The target is Exodeoxyribonuclease III.

Target sequence: MRLRIATWNVNSVRLRAEQAARFVDEQAPDVLCMQEIKCQEGEFPREAFEAMGLPHLKIAGQKGWHGVAIASRLPIEDVPTLMNCREGHARCVAVKVAGVEIQNFYIPAGGDLPDRVANPKFDHKLDFYETLTAALKQRDPKAPLIVTGDLNIAPGENDVWSHRQMLKVVSHTPPELEAFEALIKSMDLLDLPRLATPEPEKLFSWWSYRAADFRKSNRGLRLDHILASPGLRDAAILDGKVSSRVHDDVREWERPSDHAPVTADLKV

Starting minibinder sequence: QLTLEEDDDNPERYEEAFEAYMRYLSEQAEASEDDDEGMIAEIQFGNRYGSDPTPEERKESKRRIREFLAQQ

In silico complex, binder last:
């Protein structure tokens, strides 16, 4: 069967519940991984997700900030997260669906100063990557595993609107590019959206809040990723192709999130 | 009419006001002759104030947003 996995930083699930329903109606994801839900678990709009056909929920909420959730059409099995946030933030949630382990992360943004000695937020981001990388090195690469979410690094030259200018800006700095590469190499993870849209094509999942003109300037970043273990290679690559895309039409909607949803398909 | 009082702790009202301010900053950057510095400054503002603000950063962000809203 096809298993369509979506990741979306919704930037408040209560503000975006109707847009989530529209996205689910139009694109039919089987699993929707959400970041920045910005609500406690008891405030999560469960009835809306049941009504859109994703009744199986796992939610890690907190007051005011952060928060992650997974909503599924199919039954979920509860599995441990690969790591926990050192600051106790609700940034990690995981399930197994149709035999596939899905680890959903909202990685720290890292602040605006790319110096882990002077900026604790940047240290938190790099520590998060180091911890996740270490956890992945202990896992069987043949196990069916998806690492997905807002990973807050744009790793490639064509994952940012200007490589030269962005090298000094948090989300595309040399220490971050090294951290993302180490994460990929920990298990030889497959970057599904990038396999579907190879370099040197620009590919972005985030633009500034200017929804109407974001296409004209196209000053974006690819911050949202769907990474598959080698055990998912045959499920993800069919006849030499990966079915994955950024749904940038969602950015044209009224009051959209600054992130677009990203999907990838698996044959499971 | 979008408003944000200094002591308002409604998270949804804050998020709507923050989004409006980010749109304003983006429009100012887009309208300039060479706005790469403006777009970078917008990204840095979001990184500092938009996802994991300290209490001091949240207070400063709110002050800036309220000044913007007062001019609308």
């Amino acid at each position: 069967m096809r298993l369509r996995i979506a990741t979306w930083n919704v930037n408040s699930v209560r503000l975006r519940a109707e847009q989530a329903a529209r996205f689910v109606d139009e694109q039919a994801p089987d699993v929707l991984c959400m970041q920045e839900i910005k609500c406690q678990e008891g405030e999560f709009p469960r009835e809306a997700f049941e009504a859109m056909g994703l009744p199986h929920l796992k939610i890690a909420g907190q007051k005011g900030w952060h928060g992650v959730a997974i909503a599924s059409r199919l039954p979920i099995e509860d599995v441990p997260t690969l790591m926990n946030c050192r600051e106790g933030h609700a940034r990690c949630v995981a399930v197994k669906v149709a035999g596939v382990e899905i680890q959903n992360f909202y990685i720290p943004a890292g602040g605006d100063l790319p110096d882990r000695v002077a900026n604790p937020k940047f240290d938190h981001k790099l520590d998060f990557y180091e911890t996740l990388t270490a956890a992945l090195k202990q896992r069987d690469p043949k196990a069916p595993l998806i690492v997905t979410g807002d990973l807050n690094i744009a790793p490639g030259e064509n994952d940012v609107w200007s490589h030269r200018q962005m090298l000094k800006v948090v989300s595309h700095t040399p220490p971050e590019l090294e951290a993302f590469e180490a994460l990929i190499k920990s298990m030889d993870l497959l970057d599904l959206p990038r396999l579907a849209t190879p370099e040197p094509e620009k590919l972005f999942s985030w633009w500034s809040y200017r929804a109407a003109d974001f296409r004209k300037s196209n000053r974006g970043l690819r911050l949202d990723h769907i990474l598959a273990s080698p055990g998912l290679r045959d499920a993800a690559i069919l006849d030499g192709k990966v079915s994955s895309r950024v749904h940038d039409d969602v950015r044209e909607w009224e009051r959209p999130s600054d992130h677009a949803p990203v999907t990838a398909d698996l044959k499971v | 009419q979008l408003t944000l009082e200094e002591d308002d702790d409604n998270p949804e009202r804050y998020e709507e006001a923050f989004e409006a301010y980010m749109r304003y900053l983006s429009e100012q950057a887009e309208a300039s002759e060479d706005d790469d510095e403006g777009m970078i400054a917008e990204i840095q503002f979001g990184n500092r104030y938009g996802s994991d603000p300290t209490p001091e950063e949240r207070k400063e962000s709110k002050r800036r947003i309220r000044e913007f809203l007062a001019q609308q």

Nothing here is measured in the laboratory: every structure and every effect comes from a prediction model.

## Mutant 1: position 15

Here p.Glu15Gln is predicted to raise binding over the starting design. In the binder's first helix, Glu15 forms a salt bridge with target Lys38. Glutamine instead hydrogen-bonds to target Lys38 and Asn11 and rests against target Leu15, perhaps because its neutral amide can both donate and accept hydrogen bonds. This mutant becomes the running best.

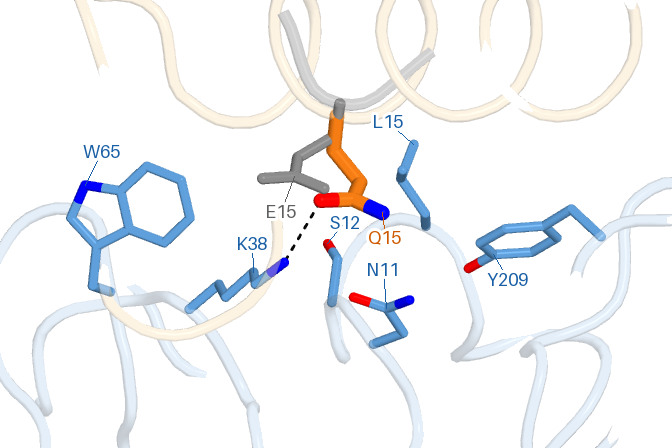
The p.Glu15Gln site, with the old side chain gray, the new one orange, and target residues including Asn11, Leu15 and Lys38 blue. Only one of the repeated predictions is pictured each time, with dashes for its possible hydrogen bonds; the text follows the consensus of the predictions, so the two can differ.

## Mutant 2: positions 15 and 26

For p.Gln15Val with p.Ser26Glu, the model expects binding to fall. Valine touches target Leu15 and Lys38 but cannot make glutamine's hydrogen bonds. Further along helix 1, Glu26 stays against target Arg210 but loses serine's hydrogen bond to its backbone. Either loss could matter, and neither replacement is kept.

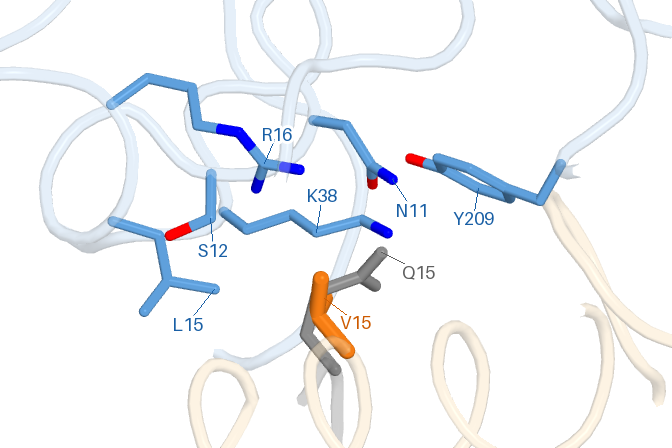
The p.Gln15Val site with target Asn11, Leu15 and Lys38.

## Mutant 3: positions 19 and 40

Introducing p.Glu19Gly and p.Ile40Val into the binder sharply lowers its predicted affinity. Glycine gives up a salt bridge to target Arg16 and a hydrogen bond to target Tyr209, and may loosen helix 1. In helix 2, Val40 still meets target Val169 and adds Trp161. Position 19 is the likelier cause, though it is not tested alone. Both are dropped.

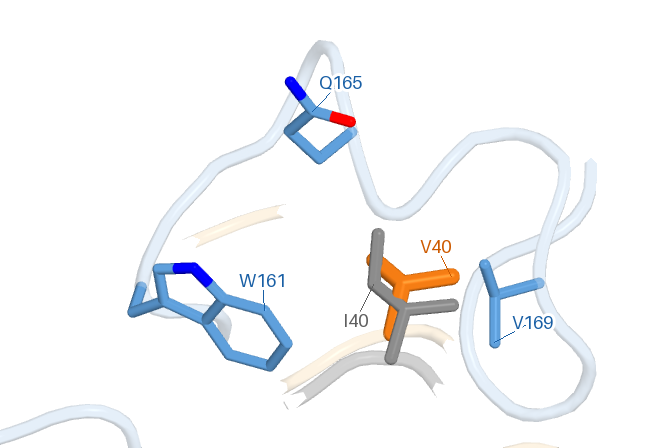
The p.Ile40Val site with target Trp161, Gln165 and Val169.

## Mutant 4: positions 19 and 48

Next come p.Glu19Gln and p.Arg48Leu, and the prediction is much weaker binding. Gln19 only grazes target Arg16. In helix 2, Leu48 still lies against target Asp112 but cannot pair with its charge. Two salt bridges disappear together, so their shares cannot be separated. The running best stands.

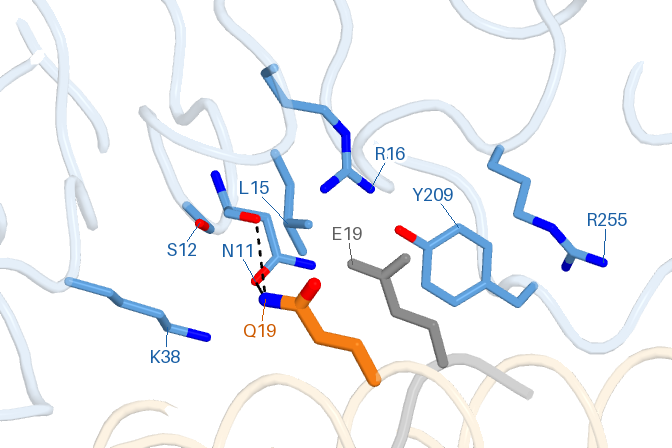
The p.Glu19Gln site with target Asn11, Arg16 and Tyr209.

## Mutant 5: position 57

The p.Glu57Trp change seems to hurt predicted binding. Glu57, in helix 3, forms a salt bridge with target Lys121, whereas tryptophan leans on that lysine and target Gly111. The larger surface apparently does not make up for the charge pair, so glutamate stays.

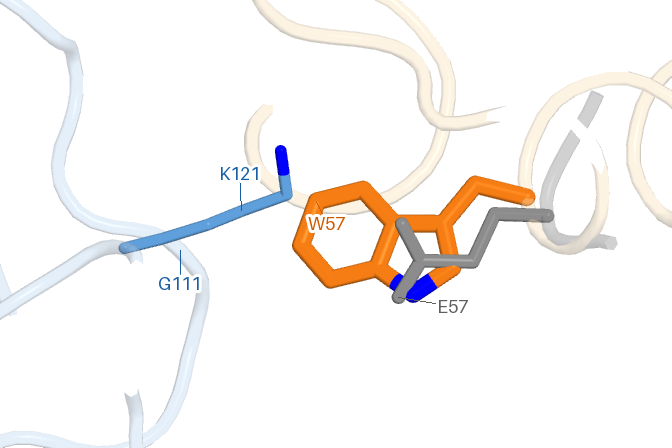
The p.Glu57Trp site with target Gly111 and Lys121.

## Mutant 6: position 51

The computed change in binding for p.Ser51Thr is negligible. This binder loop serine only brushes the target, near Glu36, Tyr106 and Ala109 among others. Threonine, larger by a methyl group, settles against target Ala109 to no evident benefit and is not adopted.

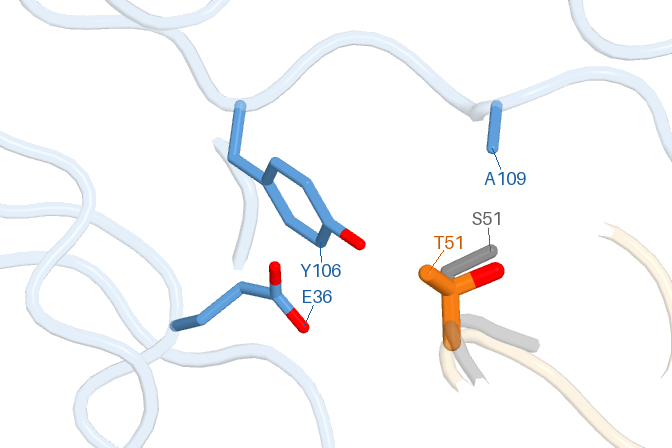
The p.Ser51Thr site with target Glu36, Tyr106 and Ala109.

## Mutant 7: positions 19 and 40

Here p.Glu19Val with p.Ile40Tyr is predicted to lower binding greatly. The model cannot place this binder reliably, so there are no new contacts to read. Valine cannot keep the salt bridge to target Arg16, and tyrosine may crowd the spot where Ile40 meets target Val169, but both explanations are conjecture. The pair is set aside.

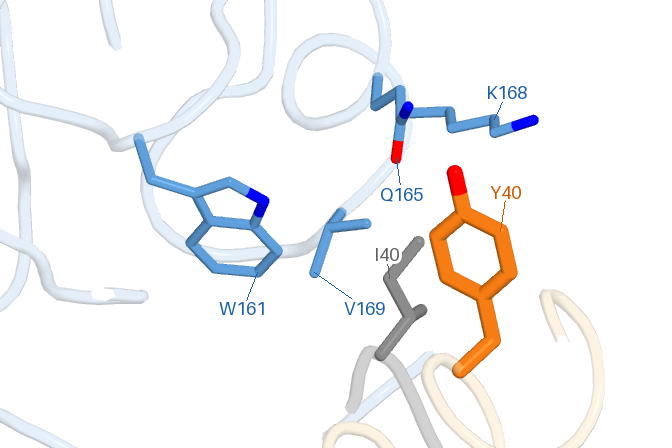
The p.Ile40Tyr site with target Trp161, Lys168 and Val169.

## Mutant 8: positions 15 and 58

For p.Gln15Ile with p.Arg58Ala, the model expects weaker binding. Isoleucine sits against target Ser12, Leu15 and Lys38 but, like valine, lacks glutamine's hydrogen bonds. In helix 3, alanine loses the contact that Arg58 makes with target Trp65. Either could be responsible, and the running best is unchanged.

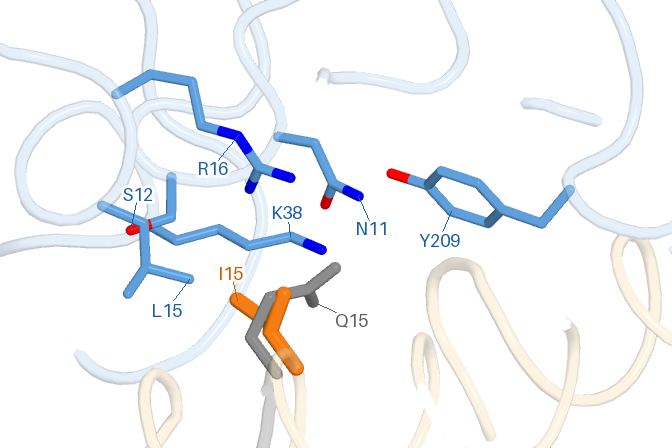
The p.Gln15Ile site with target Ser12, Leu15 and Lys38.

## Mutant 9: position 39

Introducing p.Met39Asp lowers the binder's predicted affinity. Met39, in helix 2, lies along target Arg210 and Arg219. Aspartate gains a salt bridge to the latter and touches target Trp161, but binder Asp36 loses its contacts with target Trp161 and Gln165. A new charge pair may thus cost more than it brings if it disturbs a neighbor. Methionine stays.

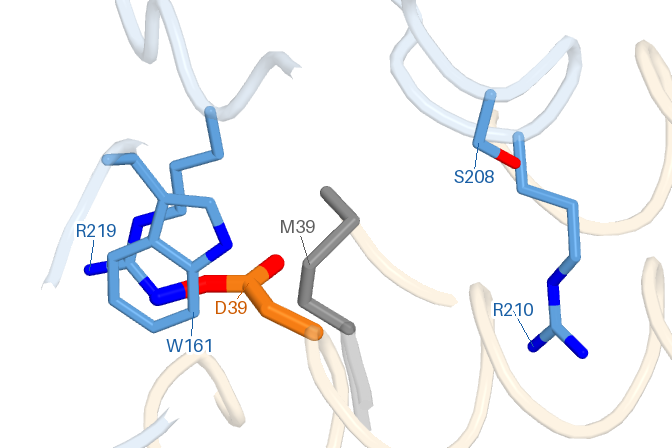
The p.Met39Asp site with target Trp161, Arg210 and Arg219.

## Mutant 10: position 14

Consider p.Tyr14Phe: the prediction is essentially unchanged binding. Either ring at this helix 1 position rests on target Trp65, which suggests that the tyrosine hydroxyl contributes little. The replacement is not carried forward.

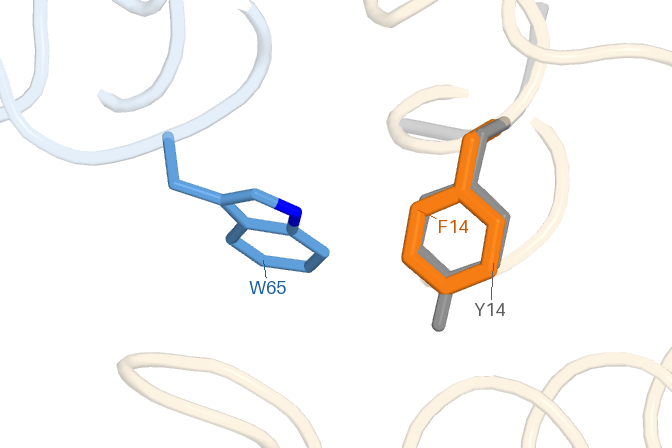
The p.Tyr14Phe site with target Trp65.

## Mutant 11: positions 47 and 50

Together, p.Asn47Lys and p.Gly50Leu seem to do little to modelled binding. Both lie in helix 2. Lysine keeps asparagine's contact with target Gly111, reaches target Val170 and hydrogen-bonds to target Ser171. Leucine meets target Tyr209, where glycine makes only glancing contacts elsewhere. Binder Arg48 meanwhile loses a backbone hydrogen bond to target Lys121, so gains and losses may cancel. Neither is kept.

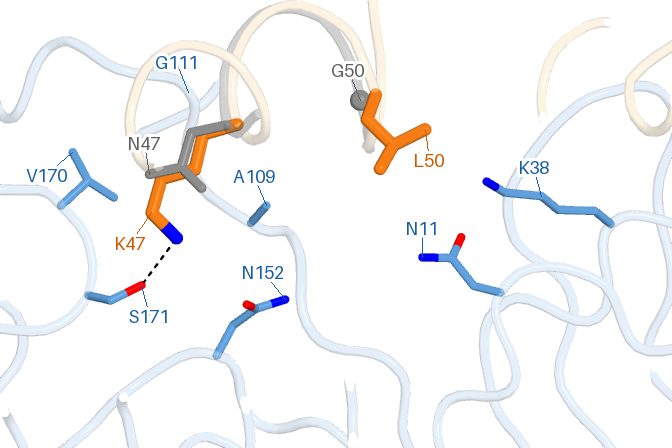
The p.Asn47Lys and p.Gly50Leu sites with target Lys38, Gly111, Val170 and Ser171.

## Mutant 12: position 22

The expected change in binding for p.Met22Trp is close to none. Methionine and tryptophan both reach from helix 1 to target Tyr209, and the extra bulk appears tolerated but unrewarded. The running best retains Met22.

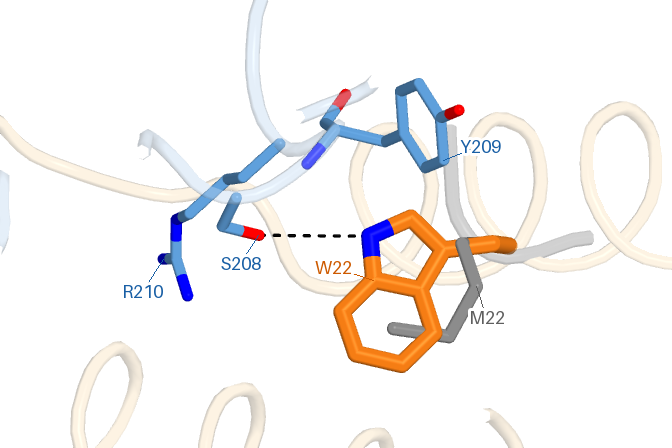
The p.Met22Trp site with target Ser208, Tyr209 and Arg210.

## Mutant 13: positions 14 and 16

Here p.Tyr14Leu with p.Glu16Leu raises predicted binding. Leu14 loses the contact with target Trp65, and Leu16 stays against target Leu15 and Arg255 without glutamate's salt bridge to the latter. Binder Glu19 also loses its hydrogen bond to target Tyr209, while helix 2 picks up contacts with target Ser208 and Asp112.

These contacts do not readily explain the gain. Leucine's preference for helices may steady helix 1, but neither replacement can be credited alone. Both join Gln15 in the new running best.

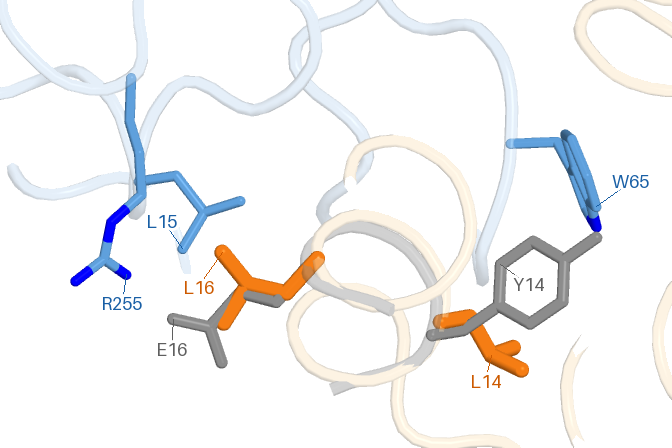
The p.Tyr14Leu and p.Glu16Leu sites with target Leu15, Trp65 and Arg255.

## Mutant 14: positions 19 and 30

For p.Glu19Ile with p.Glu30Arg, the model expects binding to fall steeply. Ile19 still touches target Tyr209 but has no salt bridge to target Arg16. Late in helix 1, Glu30 pairs with target Arg210, whereas Arg30 makes no lasting contact, plausibly because like charges repel. Either loss may drive the fall, and both glutamates stay.

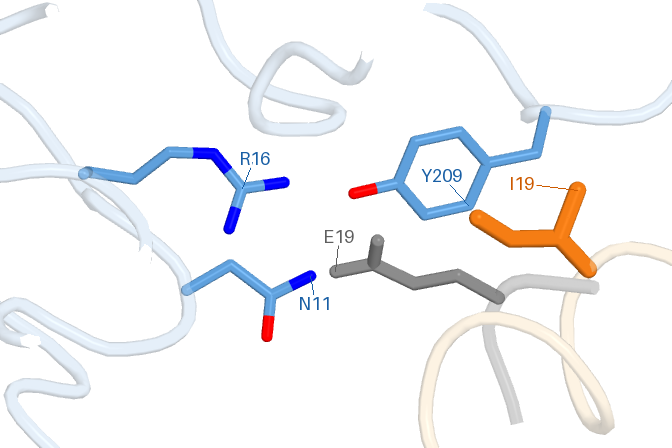
The p.Glu19Ile site with target Asn11, Arg16 and Tyr209.

## Mutant 15: position 48

Introducing p.Arg48Ser greatly lowers predicted affinity. Arginine lies against target Asp112 and forms a salt bridge with it. Serine offers that residue only a hydrogen bond, while the backbone bond to target Lys121 survives. Because this replacement stands alone, it points to a need for arginine's charge, its reach, or both. Arg48 is retained.

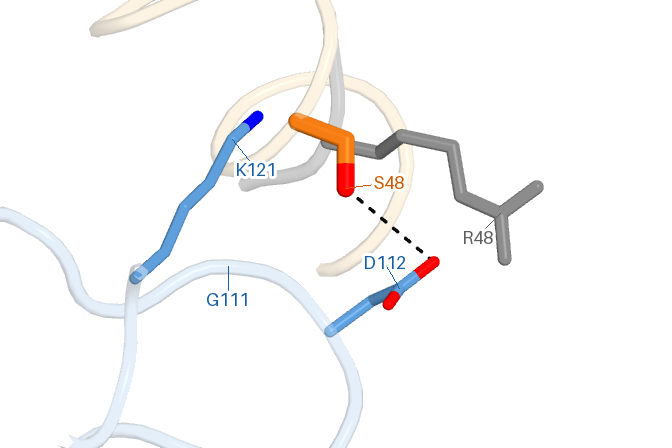
The p.Arg48Ser site with target Gly111, Asp112 and Lys121.

## Mutant 16: positions 43 and 53

Turning to p.Ile43Trp with p.Pro53Ile, the prediction is strongly reduced binding. Ile43, in helix 2, fits against target Met166 and Trp206; tryptophan leaves the methionine and reaches target Ser208 and Leu221. In the following binder loop, isoleucine preserves proline's contact with target Trp65. Excess bulk at 43 or a looser loop could be at fault. Both are dropped.

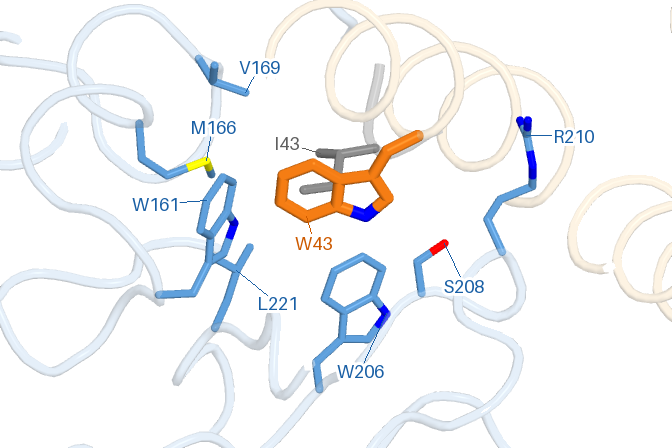
The p.Ile43Trp site with target Met166, Trp206, Ser208 and Leu221.

## Mutant 17: positions 35 and 36

The pair p.Asp35Ser and p.Asp36Ile seems to hurt computed binding badly. Early in helix 2, Ser35 gives up salt bridges to target Arg210 and Arg219. Ile36 remains against target Trp161 and Gln165, but loses the hydrogen bond to that glutamine and its own salt bridge to target Arg219. This mutant alone cannot tell the two effects apart, and it is not kept.

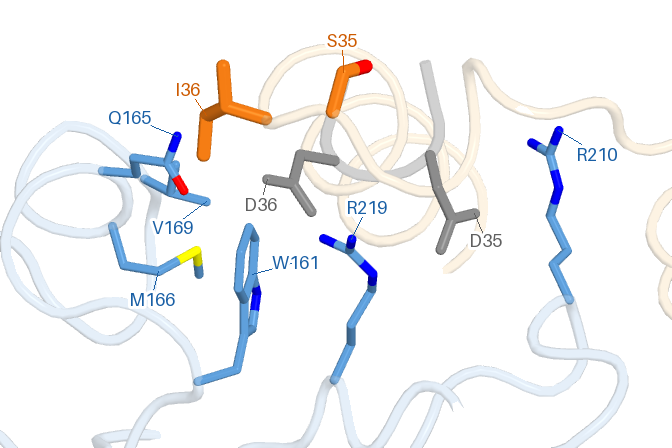
The p.Asp35Ser and p.Asp36Ile sites with target Trp161, Gln165, Arg210 and Arg219.

## Mutant 18: position 35

The predicted change in binding for p.Asp35Pro is a large increase. Proline also gives up both salt bridges and only skims target Arg219. Elsewhere, binder Gln15 gains a hydrogen bond to target Tyr209, binder Ser26 one to target Ser208, and binder Glu30 a salt bridge to target Arg219.

Proline often suits the first turn of a helix, and here it interrupts a run of acidic residues, so it may help by settling the binder's shape. The salt bridges at 35 look dispensable, which casts suspicion on position 36 in the previous mutant without proving it. This mutant becomes the running best.

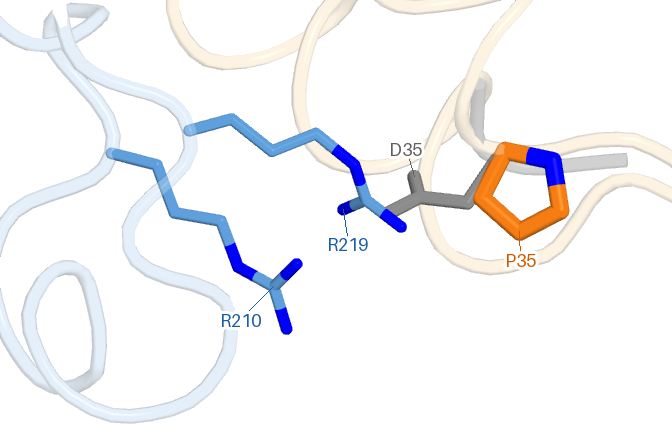
The p.Asp35Pro site with target Arg210 and Arg219.

## The design and its target

Mutant 18 is the best of the series. It carries p.Tyr14Leu, p.Glu15Gln, p.Glu16Leu and p.Asp35Pro, and is predicted to bind far better than the start, with a confidently modelled interface.

Final sequence: QLTLEEDDDNPERLQLAFEAYMRYLSEQAEASEDPDEGMIAEIQFGNRYGSDPTPEERKESKRRIREFLAQQ

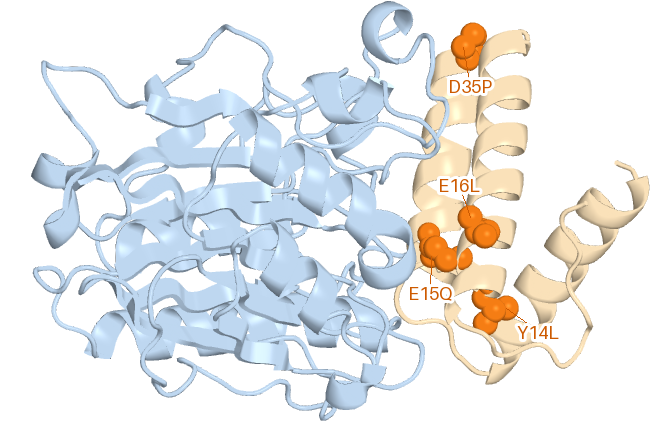
The whole final complex, with the target pale blue, the binder pale orange, and side chains that differ from the start as orange spheres.

The predictions favor a binder that answers particular target charges. The clearest cases are arginine at 48 for target Asp112 and glutamate at 57 for target Lys121. Acidic side chains also appear preferred at 19, facing target Arg16, and at 30 and 36, facing the target's Arg210 and Arg219 patch, although that evidence comes only from paired replacements. At 15 the preference is for glutamine, with hydrogen bonds to target Asn11 and Lys38.

Between these polar anchors, the predictions favor medium-sized hydrophobic side chains on helix 2: Met39, Ile40 and Ile43 cover a target surface that includes Trp161, Met166, Val169 and Trp206. Proline at 35 and the leucine pair at 14 and 16 are favored too, possibly for their effect on the binder's own structure. Positions 22, 47, 50 and 51 accept the larger side chains tried without gain.

The predictions argue against removing or reversing the anchoring charges and against aspartate at 39. Less certainly, they disfavor branched hydrophobic residues at 15 and large aromatic rings at 40 or 43. Salt bridges are best judged one at a time, since every predicted improvement here gives up at least one.